A histidine on one helix of the target, a hemerythrin-like domain-containing protein from Pseudomonadota, lay between the two helices of a 65-residue minibinder and touched both.

Target sequence: MADLIEWQSHLNLGIAPLDYQHRELAGMLNLLGNALADPGHDHAELLQRIHRHARAHFLYEEKLMLSIGFRDSVGHQREHTMLLAELTSLTRAVVAGQAPLDHEFMSSLRHWFLAHLVTSDREFAACYLLANPVDDTAPEH

Starting binder: MKKKDDELFKILEKMLDILEEMMFILIKLLEKNPGDPLTKKAYAVVSEAIKEVYYAWREVRRRRR

Co-folded model of the target and the binder:
Amino acid sequence: MADLIEWQSHLNLGIAPLDYQHRELAGMLNLLGNALADPGHDHAELLQRIHRHARAHFLYEEKLMLSIGFRDSVGHQREHTMLLAELTSLTRAVVAGQAPLDHEFMSSLRHWFLAHLVTSDREFAACYLLANPVDDTAPEH
Amino acid sequence: MKKKDDELFKILEKMLDILEEMMFILIKLLEKNPGDPLTKKAYAVVSEAIKEVYYAWREVRRRRR
């Protein structure tokens, strides 16, 4: 498949820094999926880059949650912890040679990315935008 | 044992695919009519289903590997 995650406007939350970070993460996942067909790529390095980006992104999002006193911040942070632990487990298995980097693995990363984005992140974004309204609608949405 | 987990993994993954697609449609509908109470109810139900199915799928995946 050409791209694991085809970016569409309804995936945008309407919070420019988060939307940028989400698009970058999706781009990295797509790059990894394309690397399945190119045995010359350093898959372990790319997976480690994805992990660092996801960790930094979740920390940034948690700062935004704190800035508005987001009511469900504890539950949302627990989801971030679980998602990072899952990514760590997946990465370690591939790096150790205990699991193949294959289409099933890439499907797991797709759901890892999408399930949280379309549920908990949208719930947070709705609250954030009420507290920090945007003056103009960008075509990014 | 592991064959049963393979079947469960496949079923849960199909559920995630369908639920995520449903969520995309509901998001678009709410963009057009944000106050519709039936669409909001469907959105809430599908959102919770994604969370529950993702957790179950994650646990089965870990058991398989």
């Amino acid at each position: 498949m050409a791209d694991l995650i085809e970016w569409q406007s309804h995936l945008n939350l309407g919070i420019a820094p988060l939307d940028y970070q989400h698009r970058e993460l999706a781009g990295m996942l797509n790059l990894l999926g394309n690397a399945l067909a190119d045995p010359g790529h350093d898959h372990a390095e790319l997976l480690q880059r994805i992990h660092r980006h996801a960790r930094a992104h979740f920390l940034y999002e948690e700062k935004l949650m704190l800035s508005i006193g987001f009511r469900d911040s504890v539950g949302h942070q627990r989801e971030h912890t679980m998602l990072l632990a899952e990514l760590t487990s997946l990465t370690r298995a591939v790096v150790a040679g205990q699991a193949p980097l294959d289409h099933e693995f890439m499907s797991s990363l797709r759901h890892w990315f999408l399930a949280h984005l379309v549920t908990s992140d949208r719930e947070f974004a709705a609250c954030y935008l009420l507290a920090n309204p945007v003056d103009d609608t960008a075509p990014e949405h | 044992m592991k064959k049963k987990d393979d079947e469960l993994f496949k079923i849960l993954e199909k559920m995630l695919d369908i639920l995520e697609e449903m969520m995309f449609i509901l998001i678009k509908l709410l963009e057009k009519n944000p106050g519709d109470p039936l669409t909001k109810k469907a959105y809430a139900v599908v959102s919770e289903a994604i969370k529950e199915v993702y957790y179950a799928w994650r646990e089965v995946r870990r058991r398989r590997r």

That histidine, His111, had nonpolar neighbors in the target's Leu114, Ala115 and Val118, with charged residues around the rim. Every structure and binding outcome here was computed, and none was measured. Each variant was made from the parent sequence, the best design up to that point, and all edits were to the binder.

The first variant combined Ile50 to Arg with Arg61 to Glu. Ile50 had rested against the target's Ala115 and Thr119, while Arg61 had touched Leu90 and hydrogen-bonded to Ser108. With both installed, the binder was predicted to be far inferior and could not be placed reliably. Crowding a charge against Ala115 or bringing an acid near the target's glutamates could each have been responsible.

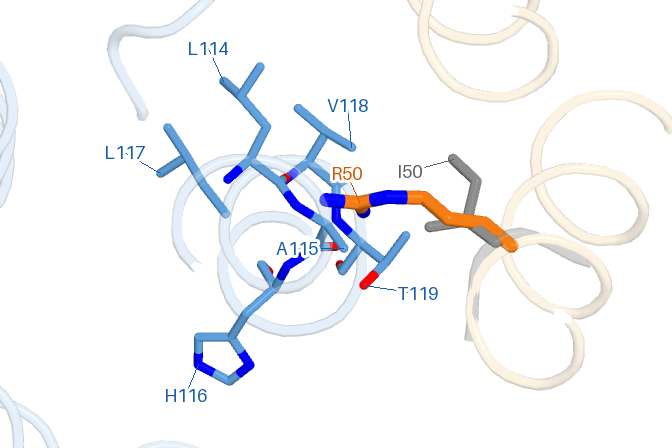
Ile50 to Arg, overlaid on the parent's pose near Ala115 and Thr119, with the old side chain gray, the new one orange and target residues blue. These views use one predicted model apiece and draw its polar contacts as dashes; the text counts only contacts that most of the models share.

Ile27 to Glu, at a residue lying against the target's Arg122, was paired with Arg61 to Val, at the Leu90 and Ser108 contact. The pair appeared severely detrimental to predicted binding. Again no dependable pose emerged, so neither edit could be singled out.

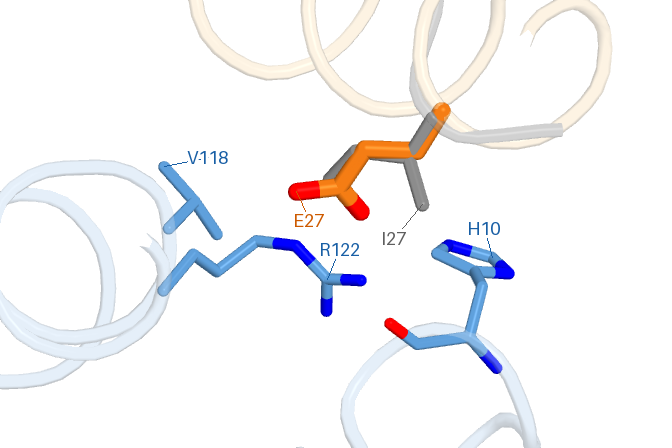
Ile27 to Glu, overlaid on the parent's pose near His10, Val118 and Arg122.

Glu20 to Asp shortened a side chain that had formed a salt bridge with the target's Arg110, hydrogen-bonded to His111 and touched Leu114. Modelled binding deteriorated sharply. Asp20 only grazed His10, Leu114 and Val118, and the binder's Asp17 also lost its bond to His111. Since the charge was unchanged, reach was probably what mattered.

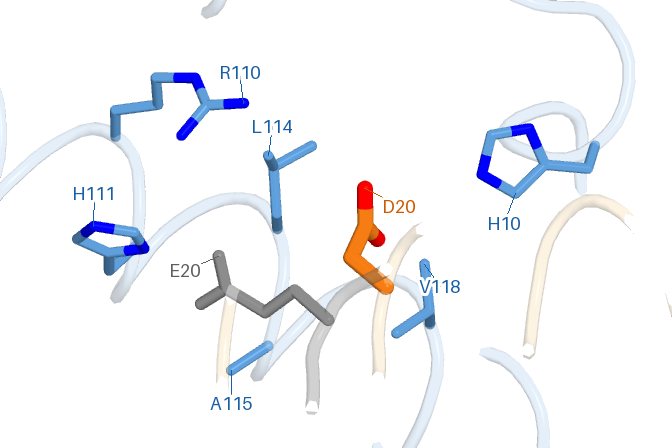
Glu20 to Asp, with Arg110, His111 and Leu114.

Trp57 to Tyr altered a ring that had leaned on the target's Ser108 and His111. The predicted association was favored over that of the parent sequence, and the edit was kept. Tyr57 retained both contacts and added a hydrogen bond to Ser108, suggesting that a hydroxyl-bearing ring suited this polar patch.

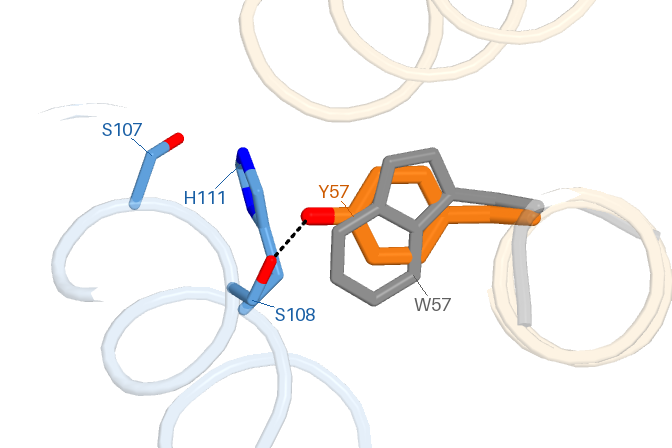
Trp57 to Tyr, with Ser107, Ser108 and His111.

Leu16 to Phe came with Arg64 to Thr. Leu16 had touched the target's His111, and Arg64 had paired with Glu104. Benchmarked against the parent sequence, this variant ranked far lower for predicted binding. Phe16 spread onto Leu114 and Ala115, but the binder's Asp17 and Glu20 lost their bonds to His111, and Thr64 had no steady partner. The bulky ring may have disturbed its neighbors, though the missing salt bridge could also have contributed.

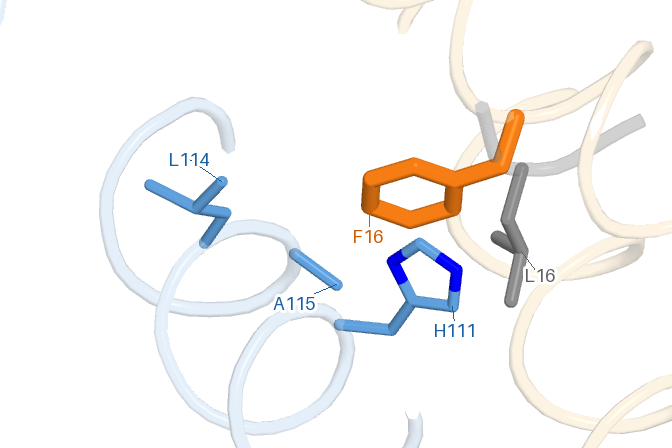
Leu16 to Phe, with His111, Leu114 and Ala115.

Asp17 to Glu lengthened an acid that had bridged to the target's Arg110 and hydrogen-bonded to His111. It conferred essentially no change in computed binding and was not adopted. Glu17 merely brushed His111, so the original contacts seemed dispensable.

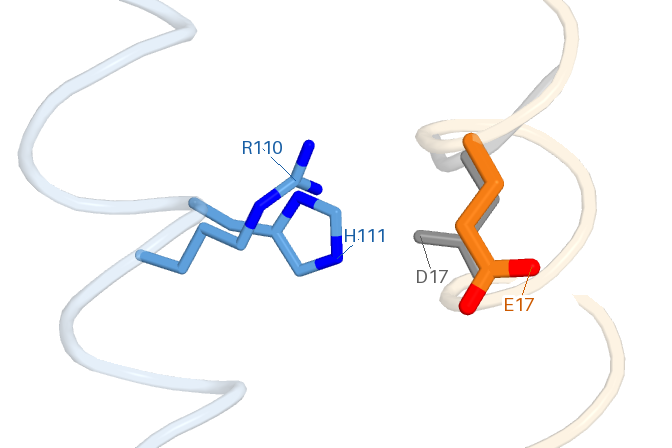
Asp17 to Glu, with Arg110 and His111.

Glu20 to Tyr was combined with Tyr43 to Phe. Glu20 had engaged the target's His111 and Leu114, whereas Tyr43 had only skimmed Val118 and Arg122. With these installed, the binder was predicted to be superior, and both entered the parent sequence. Tyr20 kept the hydrogen bond to His111 while covering Leu114, Ala115 and Val118, and Phe43 settled against Arg122. A long aromatic side chain plausibly shielded the nonpolar patch better than an acid, although neither edit was tested alone.

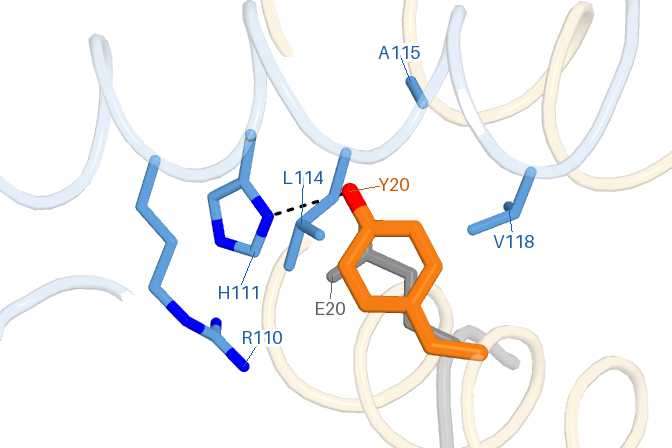
Glu20 to Tyr, with His111, Leu114, Ala115 and Val118.

Asp17 to Glu, at the salt bridge to the target's Arg110, was next joined by Glu48 to Pro, at a position with no stable target contact. Together they appeared inconsequential for predicted binding. Glu17 kept the bridge and touched His111. Pro48 stayed off the interface, and proline's usual cost to a helix did not show in the outcome.

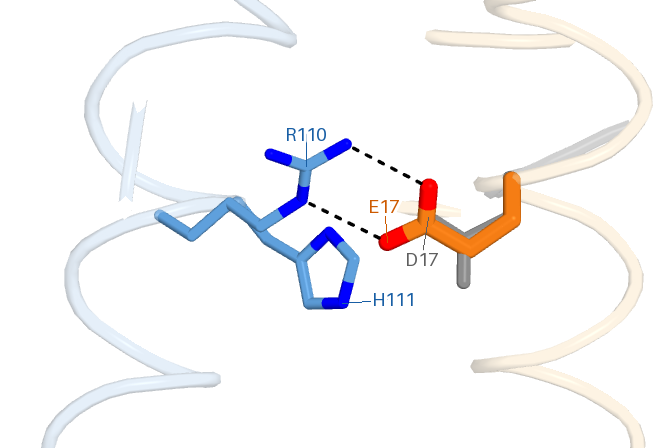
Asp17 to Glu in the Pro48 variant, with Arg110 and His111.

Asp17 to Glu was then made alone at the same Arg110 contact. Binding was expected to persist about unchanged, and the parent sequence stood. Glu17 again held the bridge and touched His111, suggesting that either acid could serve.

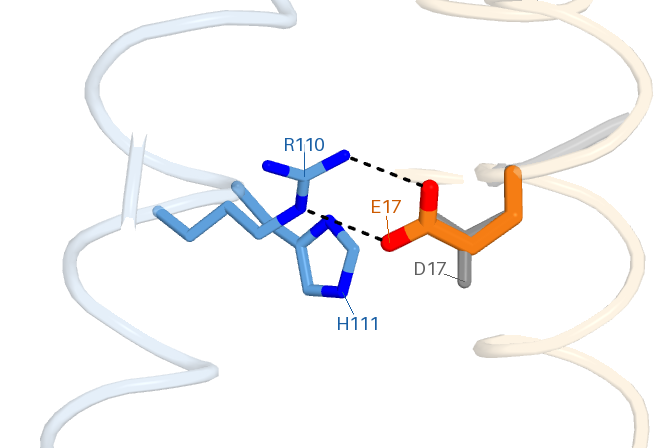
Asp17 to Glu alone, with Arg110 and His111.

Phe9 to Trp accompanied Tyr54 to Glu. Phe9 had lain against the target's Glu104, and Tyr54 against His111, Trp112 and Ala115. The modelled association was disfavored relative to the parent sequence. Trp9 made only glancing contacts, and Glu54 retained just Ala115. Replacing a well-packed central ring with a charge was the likelier cause, though this was not isolated.

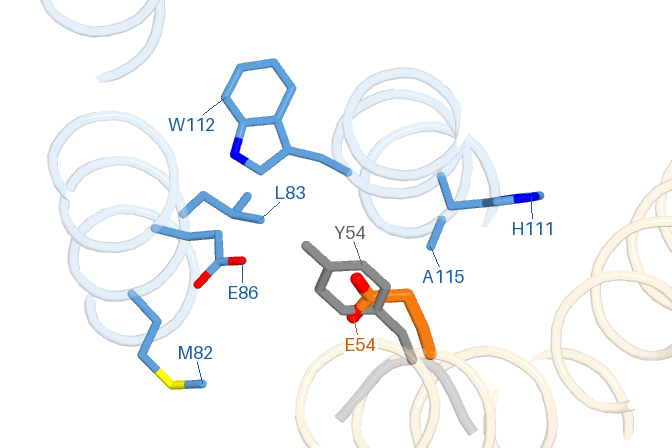
Tyr54 to Glu, with Leu83, His111, Trp112 and Ala115.

Leu8 to Arg changed a residue with no lasting target contact, and Arg58 to Met changed one that had touched the target's Met82 and bridged to Glu86. The variant ranked about equally with the parent sequence for predicted binding. Arg8 found no partner and Met58 scarcely reached Glu86 and Leu90, so the bridge seemed to add little.

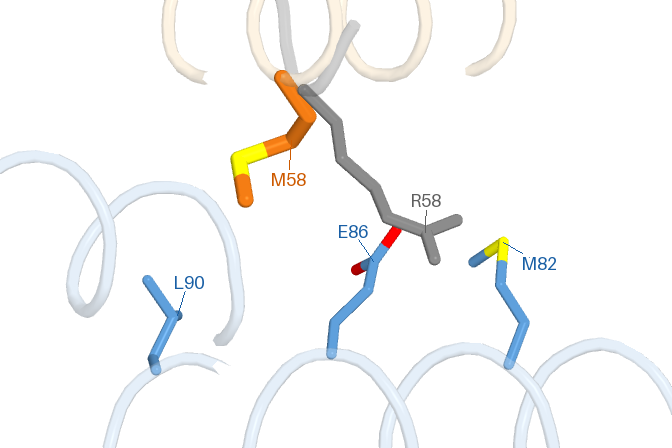
Arg58 to Met, with Met82, Glu86 and Leu90.

Phe9 to Tyr, beside the target's Glu104, was paired with Arg61 to Ile, where the arginine had by then bonded to both Glu104 and Ser108. Judged against the parent sequence, they conferred no real change in computed binding. Tyr9 kept its contact, while Ile61 hardly met Ser108. Arginine was thus not essential here, which cast some suspicion on the earlier Arg50 and Glu27, although the binder's Lys3 may have compensated by pairing with Glu104.

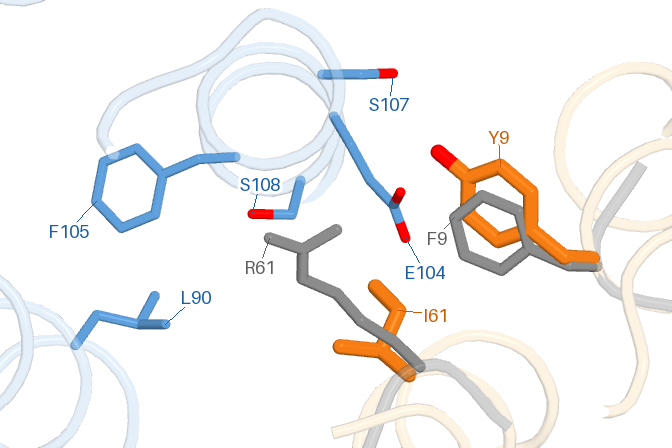
Arg61 to Ile and Phe9 to Tyr, with Glu104 and Ser108.

Ile27 to Phe and Phe43 to Met changed two residues that had rested on the target's Arg122. With both installed, the binder was predicted to be roughly equivalent. Phe27 extended to His10 and Val118, but Met43 largely withdrew from Arg122 and the binder's Met23 lost Val118. The gains and losses may have cancelled.

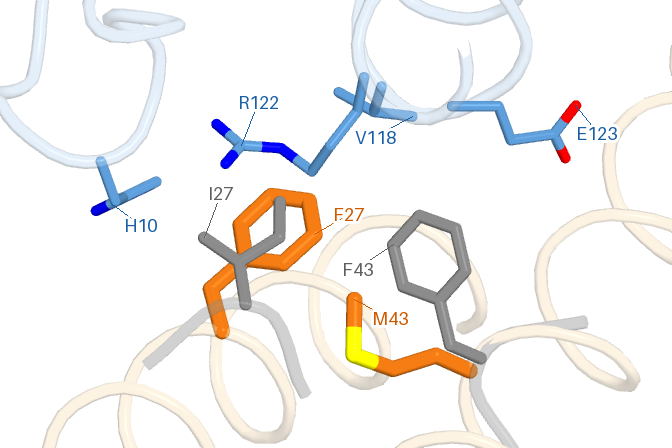
Ile27 to Phe and Phe43 to Met, with His10, Val118 and Arg122.

Phe43 to Asn, again at the target's Arg122, came with Arg65 to Val, at the unengaged end of the binder. The edits appeared inconsequential for modelled binding. Asn43 hydrogen-bonded to Arg122, and Val65 remained free. This tolerance at position 43 hinted that Tyr20 had supplied more of the earlier gain.

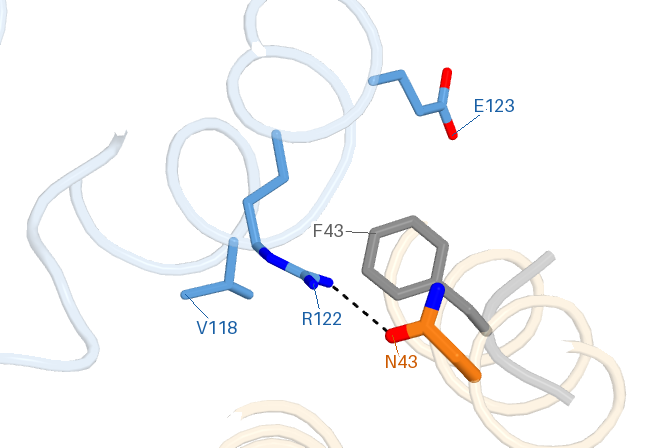
Phe43 to Asn, with Val118, Arg122 and Glu123.

Arg58 to Met was made alone, at the contact with the target's Met82 and Glu86. Predicted binding stayed about the same. Met58 turned toward Ser108, and the binder's Glu13 gained a hydrogen bond to His111, as it had in the previous Met58 variant. The Glu86 bridge again looked replaceable.

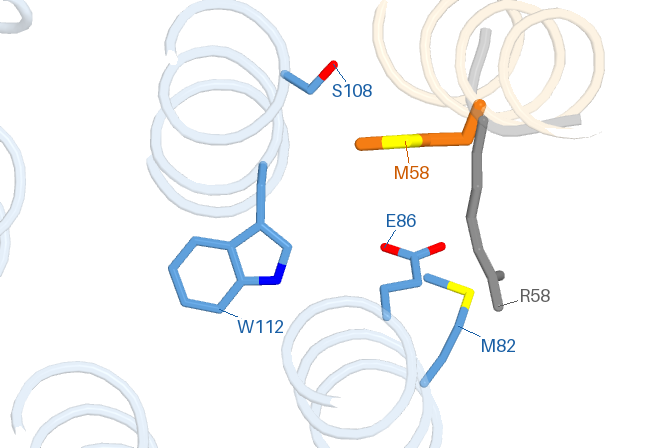
Arg58 to Met alone, with Met82, Glu86 and Ser108.

Glu13 to Asp was combined with Asp17 to Glu. Glu13 had hydrogen-bonded to the target's Ser107, and Asp17 had bridged to Arg110. The predicted association was favored over that of the parent sequence, and both edits were kept. Asp13 bonded to His111, while Glu17 lay along Arg110 and His111 and preserved the bridge. Because Glu17 alone had been neutral, the gain probably came from Asp13 or from the pairing. The new hydrogen bond did not fully explain it, since Glu13 had also reached His111 without benefit.

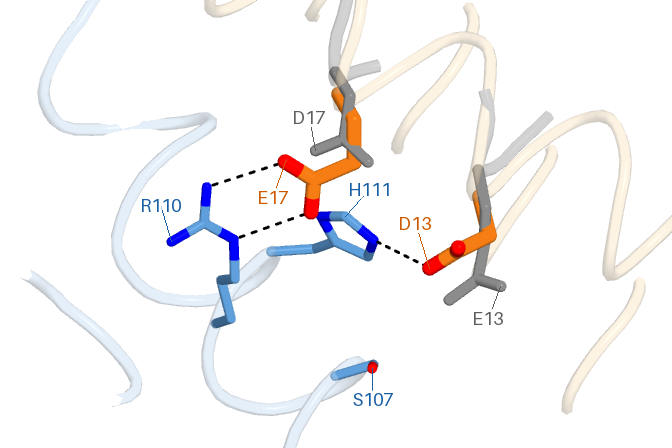
Glu13 to Asp and Asp17 to Glu, with Ser107, Arg110 and His111.

That variant was the best overall, with a confidently modelled interface and predicted binding far better than at the start. It carried Trp57 to Tyr, Glu20 to Tyr, Tyr43 to Phe, Glu13 to Asp and Asp17 to Glu.

Final binder: MKKKDDELFKILDKMLEILYEMMFILIKLLEKNPGDPLTKKAFAVVSEAIKEVYYAYREVRRRRR

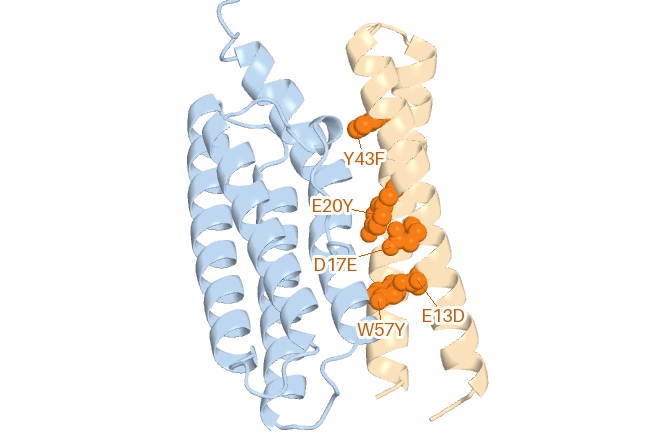
The final complex, with the target pale blue, the binder pale orange and side chains differing from the start as orange spheres.

The predictions favored a binder that enclosed the target's His111 with rings and hydrogen-bonding groups. On the binder, that meant Tyr20 reaching His111 and the nonpolar patch beside it, Tyr57 bonding to Ser108, Tyr54 against Trp112 and Ala115, and Asp13 paired with Glu17 along His111 and Arg110. Nonpolar residues at 16, 27 and 50 were retained throughout, while positions 43, 58 and 61 accepted some quite different side chains.

The clearest thing to avoid was shortening position 20 to Asp. On the weaker evidence of paired edits, the predictions also disfavored charges at 27, 50 or 54, Glu or Val at 61, and Phe16 combined with loss of Arg64.